Design review of a minibinder against a CoA-binding domain-containing protein

A loop proline, flanked by a glutamine and a glycine, marked the binding site on this target, a CoA-binding domain-containing protein from Bacillota. Every structure described here, and every gain, loss or tie, was computed rather than measured.

Target sequence: MEDMVKIKEEMLNKKIWVVAGVTANKDKFGYKIWKTLKEHNYETYGVNPNYDDIEGDKIYHSVKELPIKVDVLDMVVPPRIAINTLDEAKEAGIEYIWFQPGTYNDEVLAKAKELDFKILYDDCVYATLRKSH

Starting minibinder, 94 residues: SEEEQLEALEAFVDGALEAAEIDLGFGGDSEDFLRILERYARRQGQDYFFRQFERRFRARSRELEGLSEDEFDERFNRMADEFKREMRRRIRRQ

That proline, target Pro101, was met by the binder's first two helices. Helix 1 also ran past target Arg130, Phe29 and Pro78, while helix 2 reached target Tyr104, Asp122 and Met4. From helix 4, binder Glu69 and Asp73 formed salt bridges with target Lys28. Each round made one mutation in the template, meaning the best binder so far, and was judged against it.

Round 1. I36V, in helix 2, ranked far worse than the starting design. Valine lay against target Pro101 and Gly102, as isoleucine had, so the contacts alone did not explain the drop. Being one carbon smaller, it may have fitted this stretch of loop less snugly.

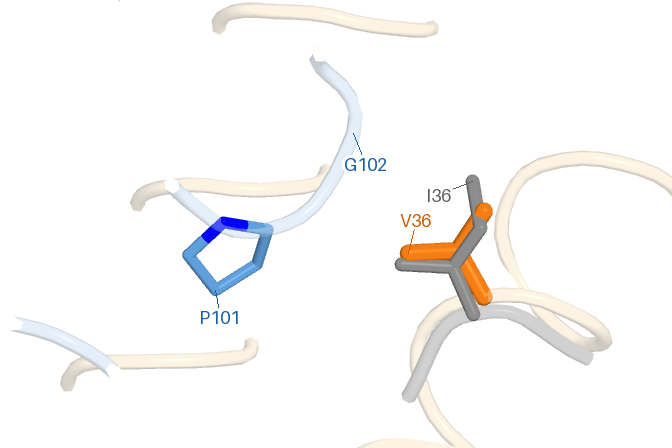
The I36V mutation beside target Pro101 and Gly102, with the old side chain gray, the new one orange and target residues blue. These views use one predicted model apiece and draw its polar contacts as dashes; the text counts only contacts that most of the models share.

Round 2. Q44N, in helix 2, left the ranking about level, and the template was kept. The shorter amide still hydrogen-bonded to the backbone of target Asp122, suggesting that either length could serve. Elsewhere, binder Phe26 gained packing and a backbone hydrogen bond with target Arg80, to no evident benefit.

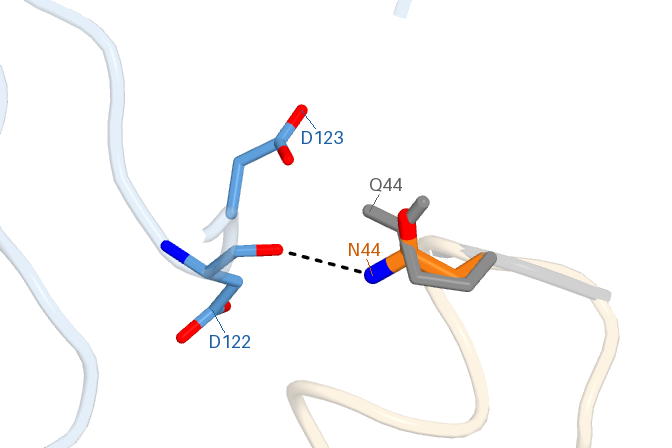
The Q44N mutation with target Asp122 and Asp123.

Round 3. With L17V, in helix 1, the design was about as likely to bind, by the model, and the mutation was not adopted. Both side chains rested on target Phe29, whose ring apparently accepted a smaller aliphatic partner here.

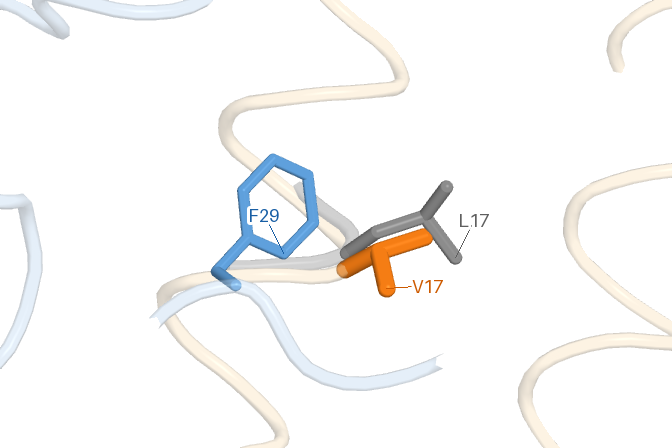
The L17V mutation next to target Phe29.

Round 4. R43F, in helix 2, was expected to reduce affinity sharply. Phenylalanine retained arginine's packing against target Met4 and Asp122 and added Met1 and Asp123, but binder Gln44 lost its hydrogen bond to the target Asp122 backbone. The extra packing may have been poor compensation for that bond and for a positive charge near the aspartates.

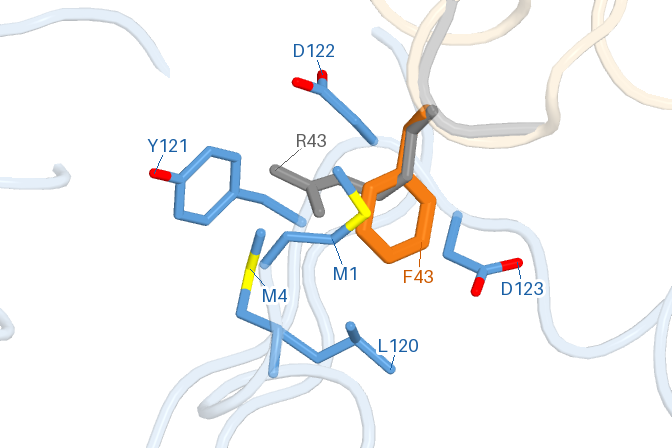
The R43F mutation among target Met1, Met4, Asp122 and Asp123.

Round 5. E10R, in helix 1, was superior by the score and became the template. Glutamate had formed a salt bridge with target Arg130, whereas the new arginine packed against that residue and hydrogen-bonded to its backbone. This brought like charges close together, but the new contacts seem to have outweighed any repulsion.

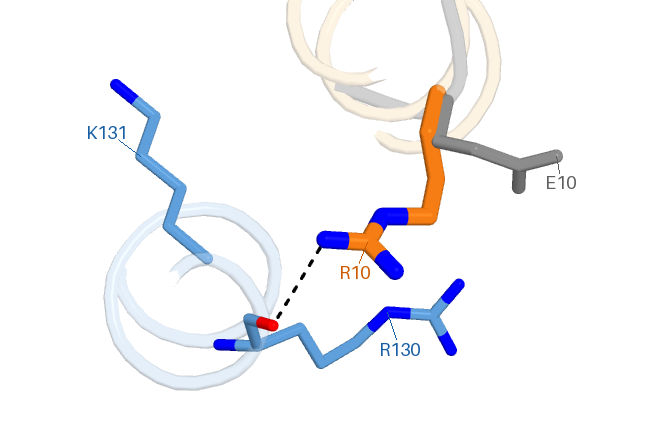
The E10R mutation with target Arg130 and Lys131.

Round 6. D14E, one turn along helix 1, ranked worse than the new template. Glutamate preserved the salt bridge to target Arg130 and the packing against Tyr126, but gave up aspartate's contact with target Ala127. With the charge unchanged, the likely cost was a poorer fit of the longer side chain against this target helix.

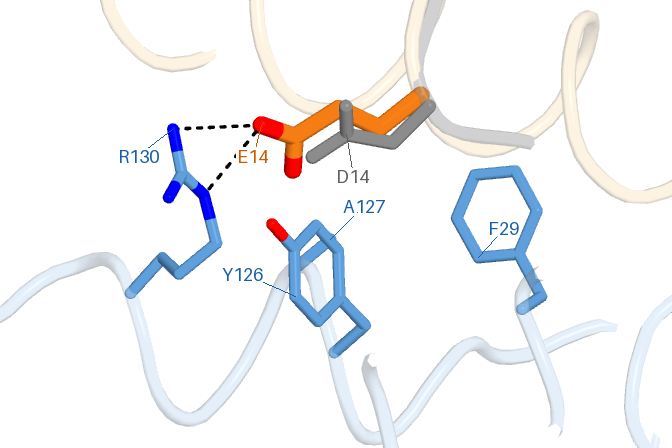
The D14E mutation near target Tyr126, Ala127 and Arg130.

Round 7. E18K, in helix 1, made the design far less likely to bind, by the model. Glutamate had lain against target Phe29 and Gln100. The lysine variant could not be placed reliably on the target, so any explanation was tentative, but a long, positively charged side chain may have been hard to accommodate in this partly nonpolar spot.

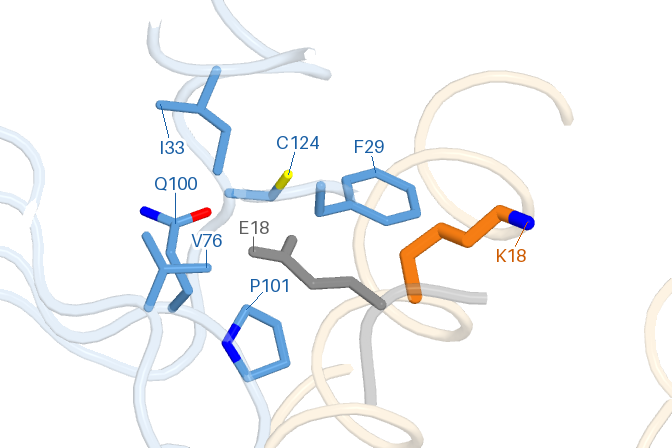
The E18K variant laid onto the earlier design's pose, with target Phe29, Gln100 and Pro101.

Round 8. R43L, in helix 2, was far inferior by the score. Arginine had leaned on target Met4 and Asp122, and no dependable binding arrangement emerged with leucine. Together with the phenylalanine result, this suggested that a purely hydrophobic group could not replace arginine's long chain and charged tip beside an acidic loop.

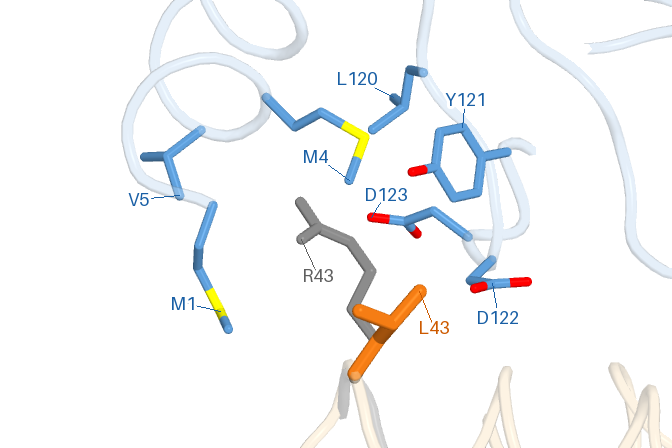
The R43L variant superimposed on the earlier design's pose, with target Met4, Asp122 and Asp123.

Round 9. I36L, in helix 2, was expected to reduce affinity greatly. Leucine still met target Pro101 and Gly102, while binder Ala19 gained packing against that proline and binder Arg43 a hydrogen bond to the target Tyr121 backbone. None of this accounted for the loss. Since leucine is an isomer of isoleucine, side-chain shape probably mattered as well as size.

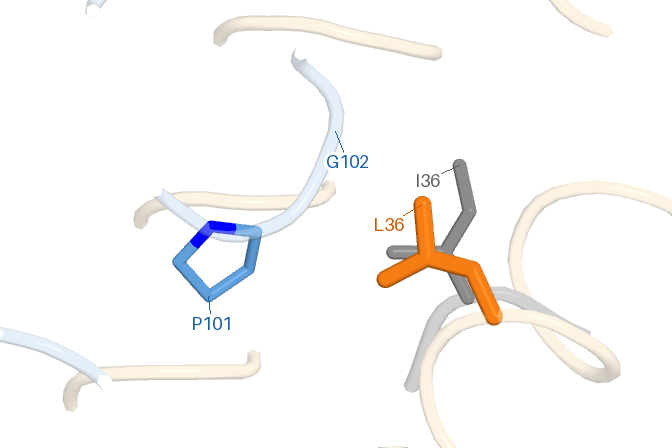
The I36L mutation against target Pro101 and Gly102.

Round 10. R39M, in helix 2, ranked far worse. Arginine had only grazed target Tyr104 and Asp122 in this template, and methionine made no lasting contact with the target. Such light contacts hardly explained so large a fall, although removing a positive charge near the aspartate may have contributed.

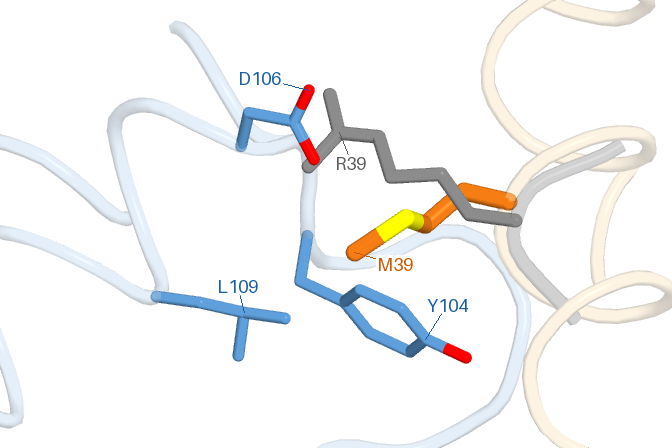
The R39M mutation, with the old binder laid onto the new pose, near target Tyr104, Asp106 and Leu109.

Round 11. I36Y left the design much less likely to bind, by the model. Isoleucine had covered target Pro101 and Gly102 from helix 2, but the tyrosine variant had no trustworthy placement. A glycine lets a partner approach the backbone closely, and there may have been too little room for an aromatic ring.

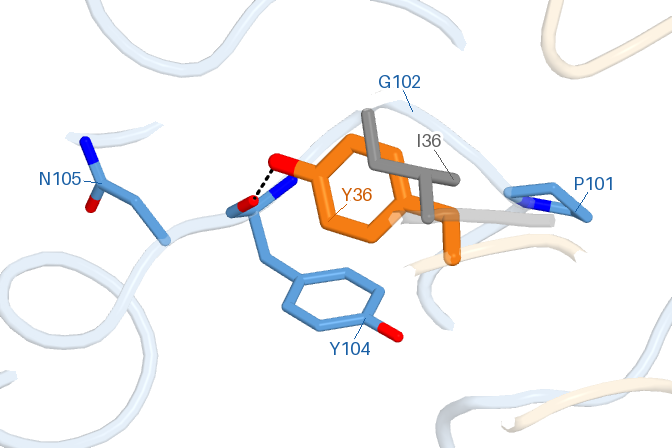
The I36Y mutation with target Pro101, Gly102, Tyr104 and Asn105.

Round 12. I22Y, in helix 1, was far inferior to the template by the score. Isoleucine had sat against target Gly102 and Thr103, and with tyrosine the binder's position became uncertain. Excess bulk against the loop was a plausible cause, though no reliable contacts were available to confirm it.

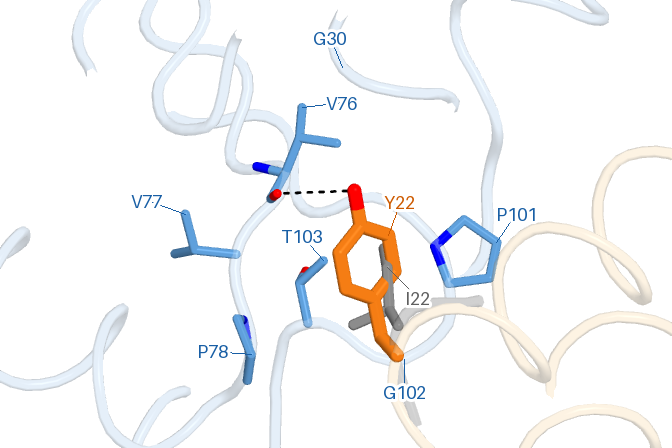
The I22Y mutation among target Val76, Pro78, Gly102 and Thr103.

Round 13. A19I, in helix 1, was expected to reduce affinity by a wide margin. Alanine had just brushed target Pro101. Isoleucine packed against it, but binder Ile36 lost its own contact with that proline, so the larger residue appeared to have gained its place at a neighbor's expense.

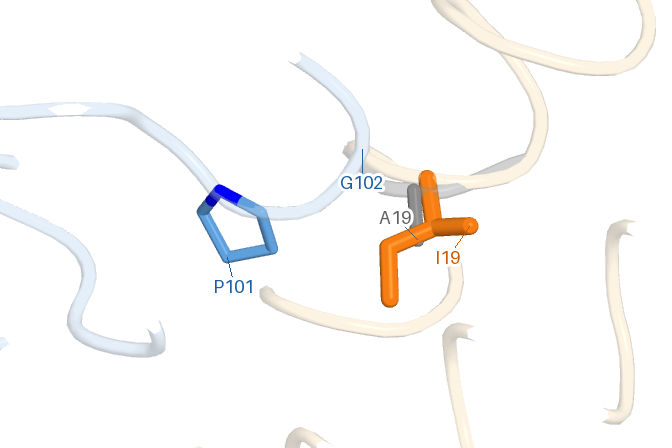
The A19I mutation beside target Pro101 and Gly102.

Round 14. E18V, in helix 1, was expected to enhance affinity, and it joined E10R in the template. Glutamate had contacted target Phe29 and Gln100; valine contacted Phe29 and Pro101, and binder Ala19 also settled against the proline. A compact hydrophobic group probably suited these rings better than glutamate or lysine, whose charges are costly to shield from water.

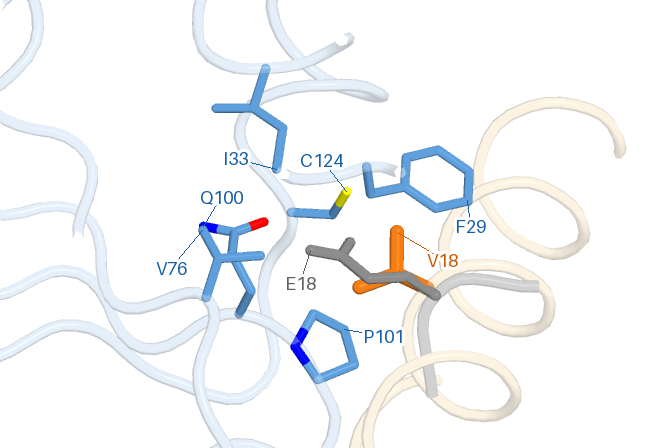
The E18V mutation with target Phe29, Gln100 and Pro101.

Round 15. I36E, in helix 2, ranked far worse than the updated template. Isoleucine's packing against target Pro101 and Gly102 gave way to glancing contacts with Gly102 and Tyr104. A carboxylate was presumably a poor match for the proline's nonpolar surface.

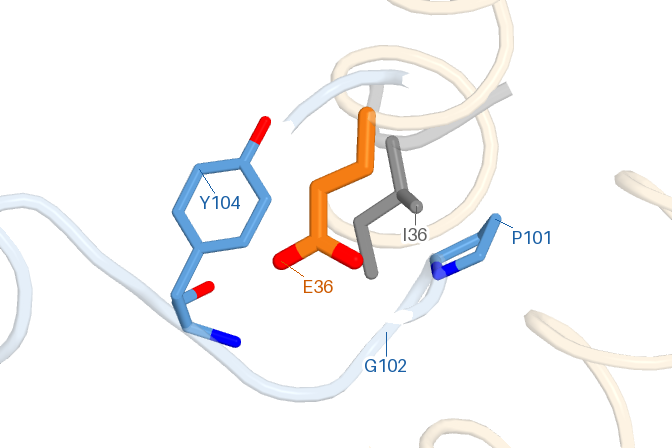
The I36E mutation near target Pro101, Gly102 and Tyr104.

Round 16. A11S, in helix 1, was roughly equivalent by the score and was not carried forward. Alanine and serine each only skimmed target Ala127, consistent with a peripheral position where a hydroxyl made little difference.

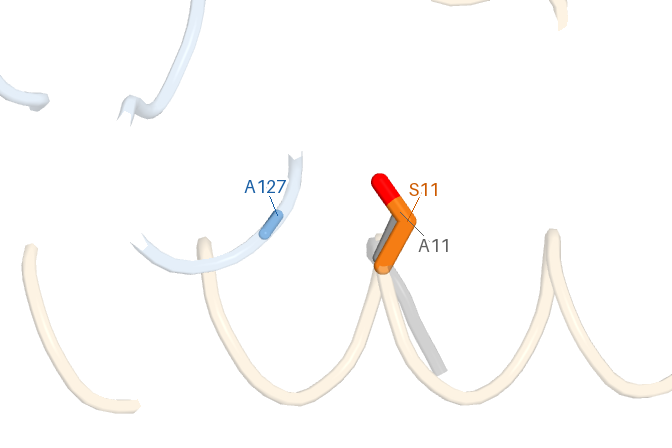
The A11S mutation next to target Ala127.

Round 17. D23Y, in helix 1, was expected to leave affinity about the same, so the template stood. Aspartate had no consistent target partner, whereas tyrosine reached target Gly102. Binder Arg10 gained a hydrogen bond to the target Ala127 backbone, and binder Arg43 a salt bridge with target Asp123. However, binder Ile36 came away from target Pro101, and binder Arg39 lost a hydrogen bond to target Tyr104. The gains and losses may have cancelled.

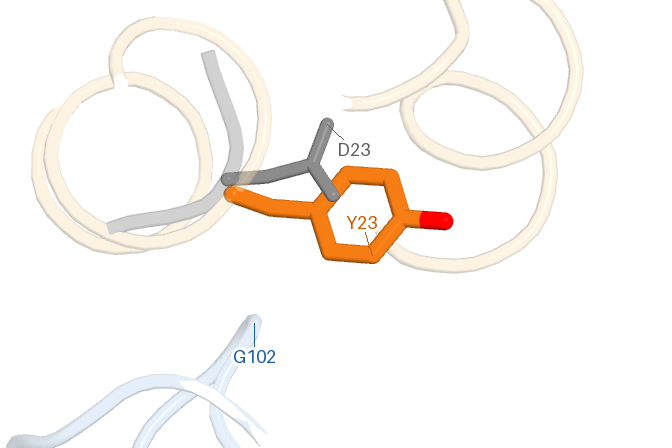
The D23Y mutation beside target Gly102.

Round 18. Q44N, now tried in the template carrying E10R and E18V, ranked about the same and was left out. Asparagine maintained the hydrogen bond from helix 2 to the target Asp122 backbone. Binder Ile22 lost its contact with target Pro78, without an apparent penalty.

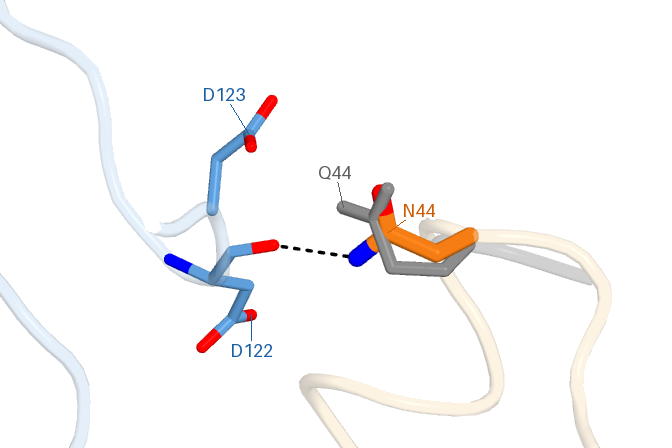
The Q44N mutation shown with target Asp122 and Asp123.

The best design was the template from round 14, which combined E10R and E18V. It ranked far better than the starting design, and its interface was predicted with confidence.

Final sequence: SEEEQLEALRAFVDGALVAAEIDLGFGGDSEDFLRILERYARRQGQDYFFRQFERRFRARSRELEGLSEDEFDERFNRMADEFKREMRRRIRRQ

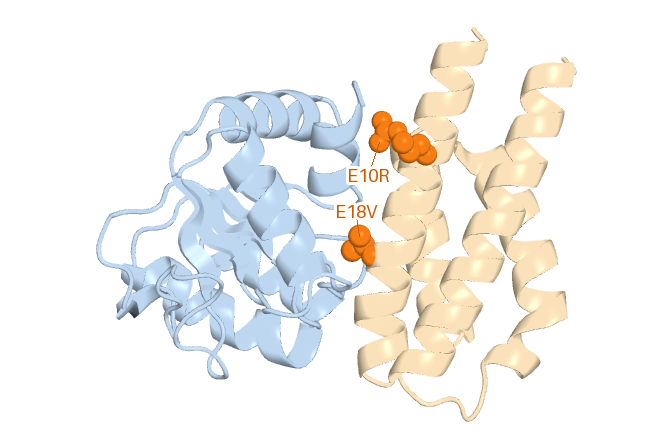
The whole final complex, with the target pale blue, the binder pale orange and the side chains changed by E10R and E18V as orange spheres.

The predictions favored closely fitted aliphatic side chains over target Phe29 and the loop from Pro101 to Thr103. On the binder, that meant valine rather than a charged residue at 18, a small alanine at 19, and isoleucine at 22 and 36. Position 36 was especially exacting, as smaller, isomeric, aromatic and acidic replacements all ranked far worse. Binder Glu21, Phe26, Tyr40, Glu69 and Asp73 also lined the interface, but their contributions went untested.

Around that core, the predictions favored binder arginines at 39 and 43 near target Asp122, and binder Arg10 and the short, acidic Asp14 beside target Arg130. In the final complex, Arg10 still packed against that target arginine, though without the earlier backbone hydrogen bond. Either amide served at binder position 44, and the mutations tried at 11, 17 and 23 were tolerated. The changes to avoid, by the model, were added bulk at 19 or 22, any of the tested departures from Ile36, lysine at 18, a longer acid at 14, and hydrophobic replacements for Arg39 or Arg43.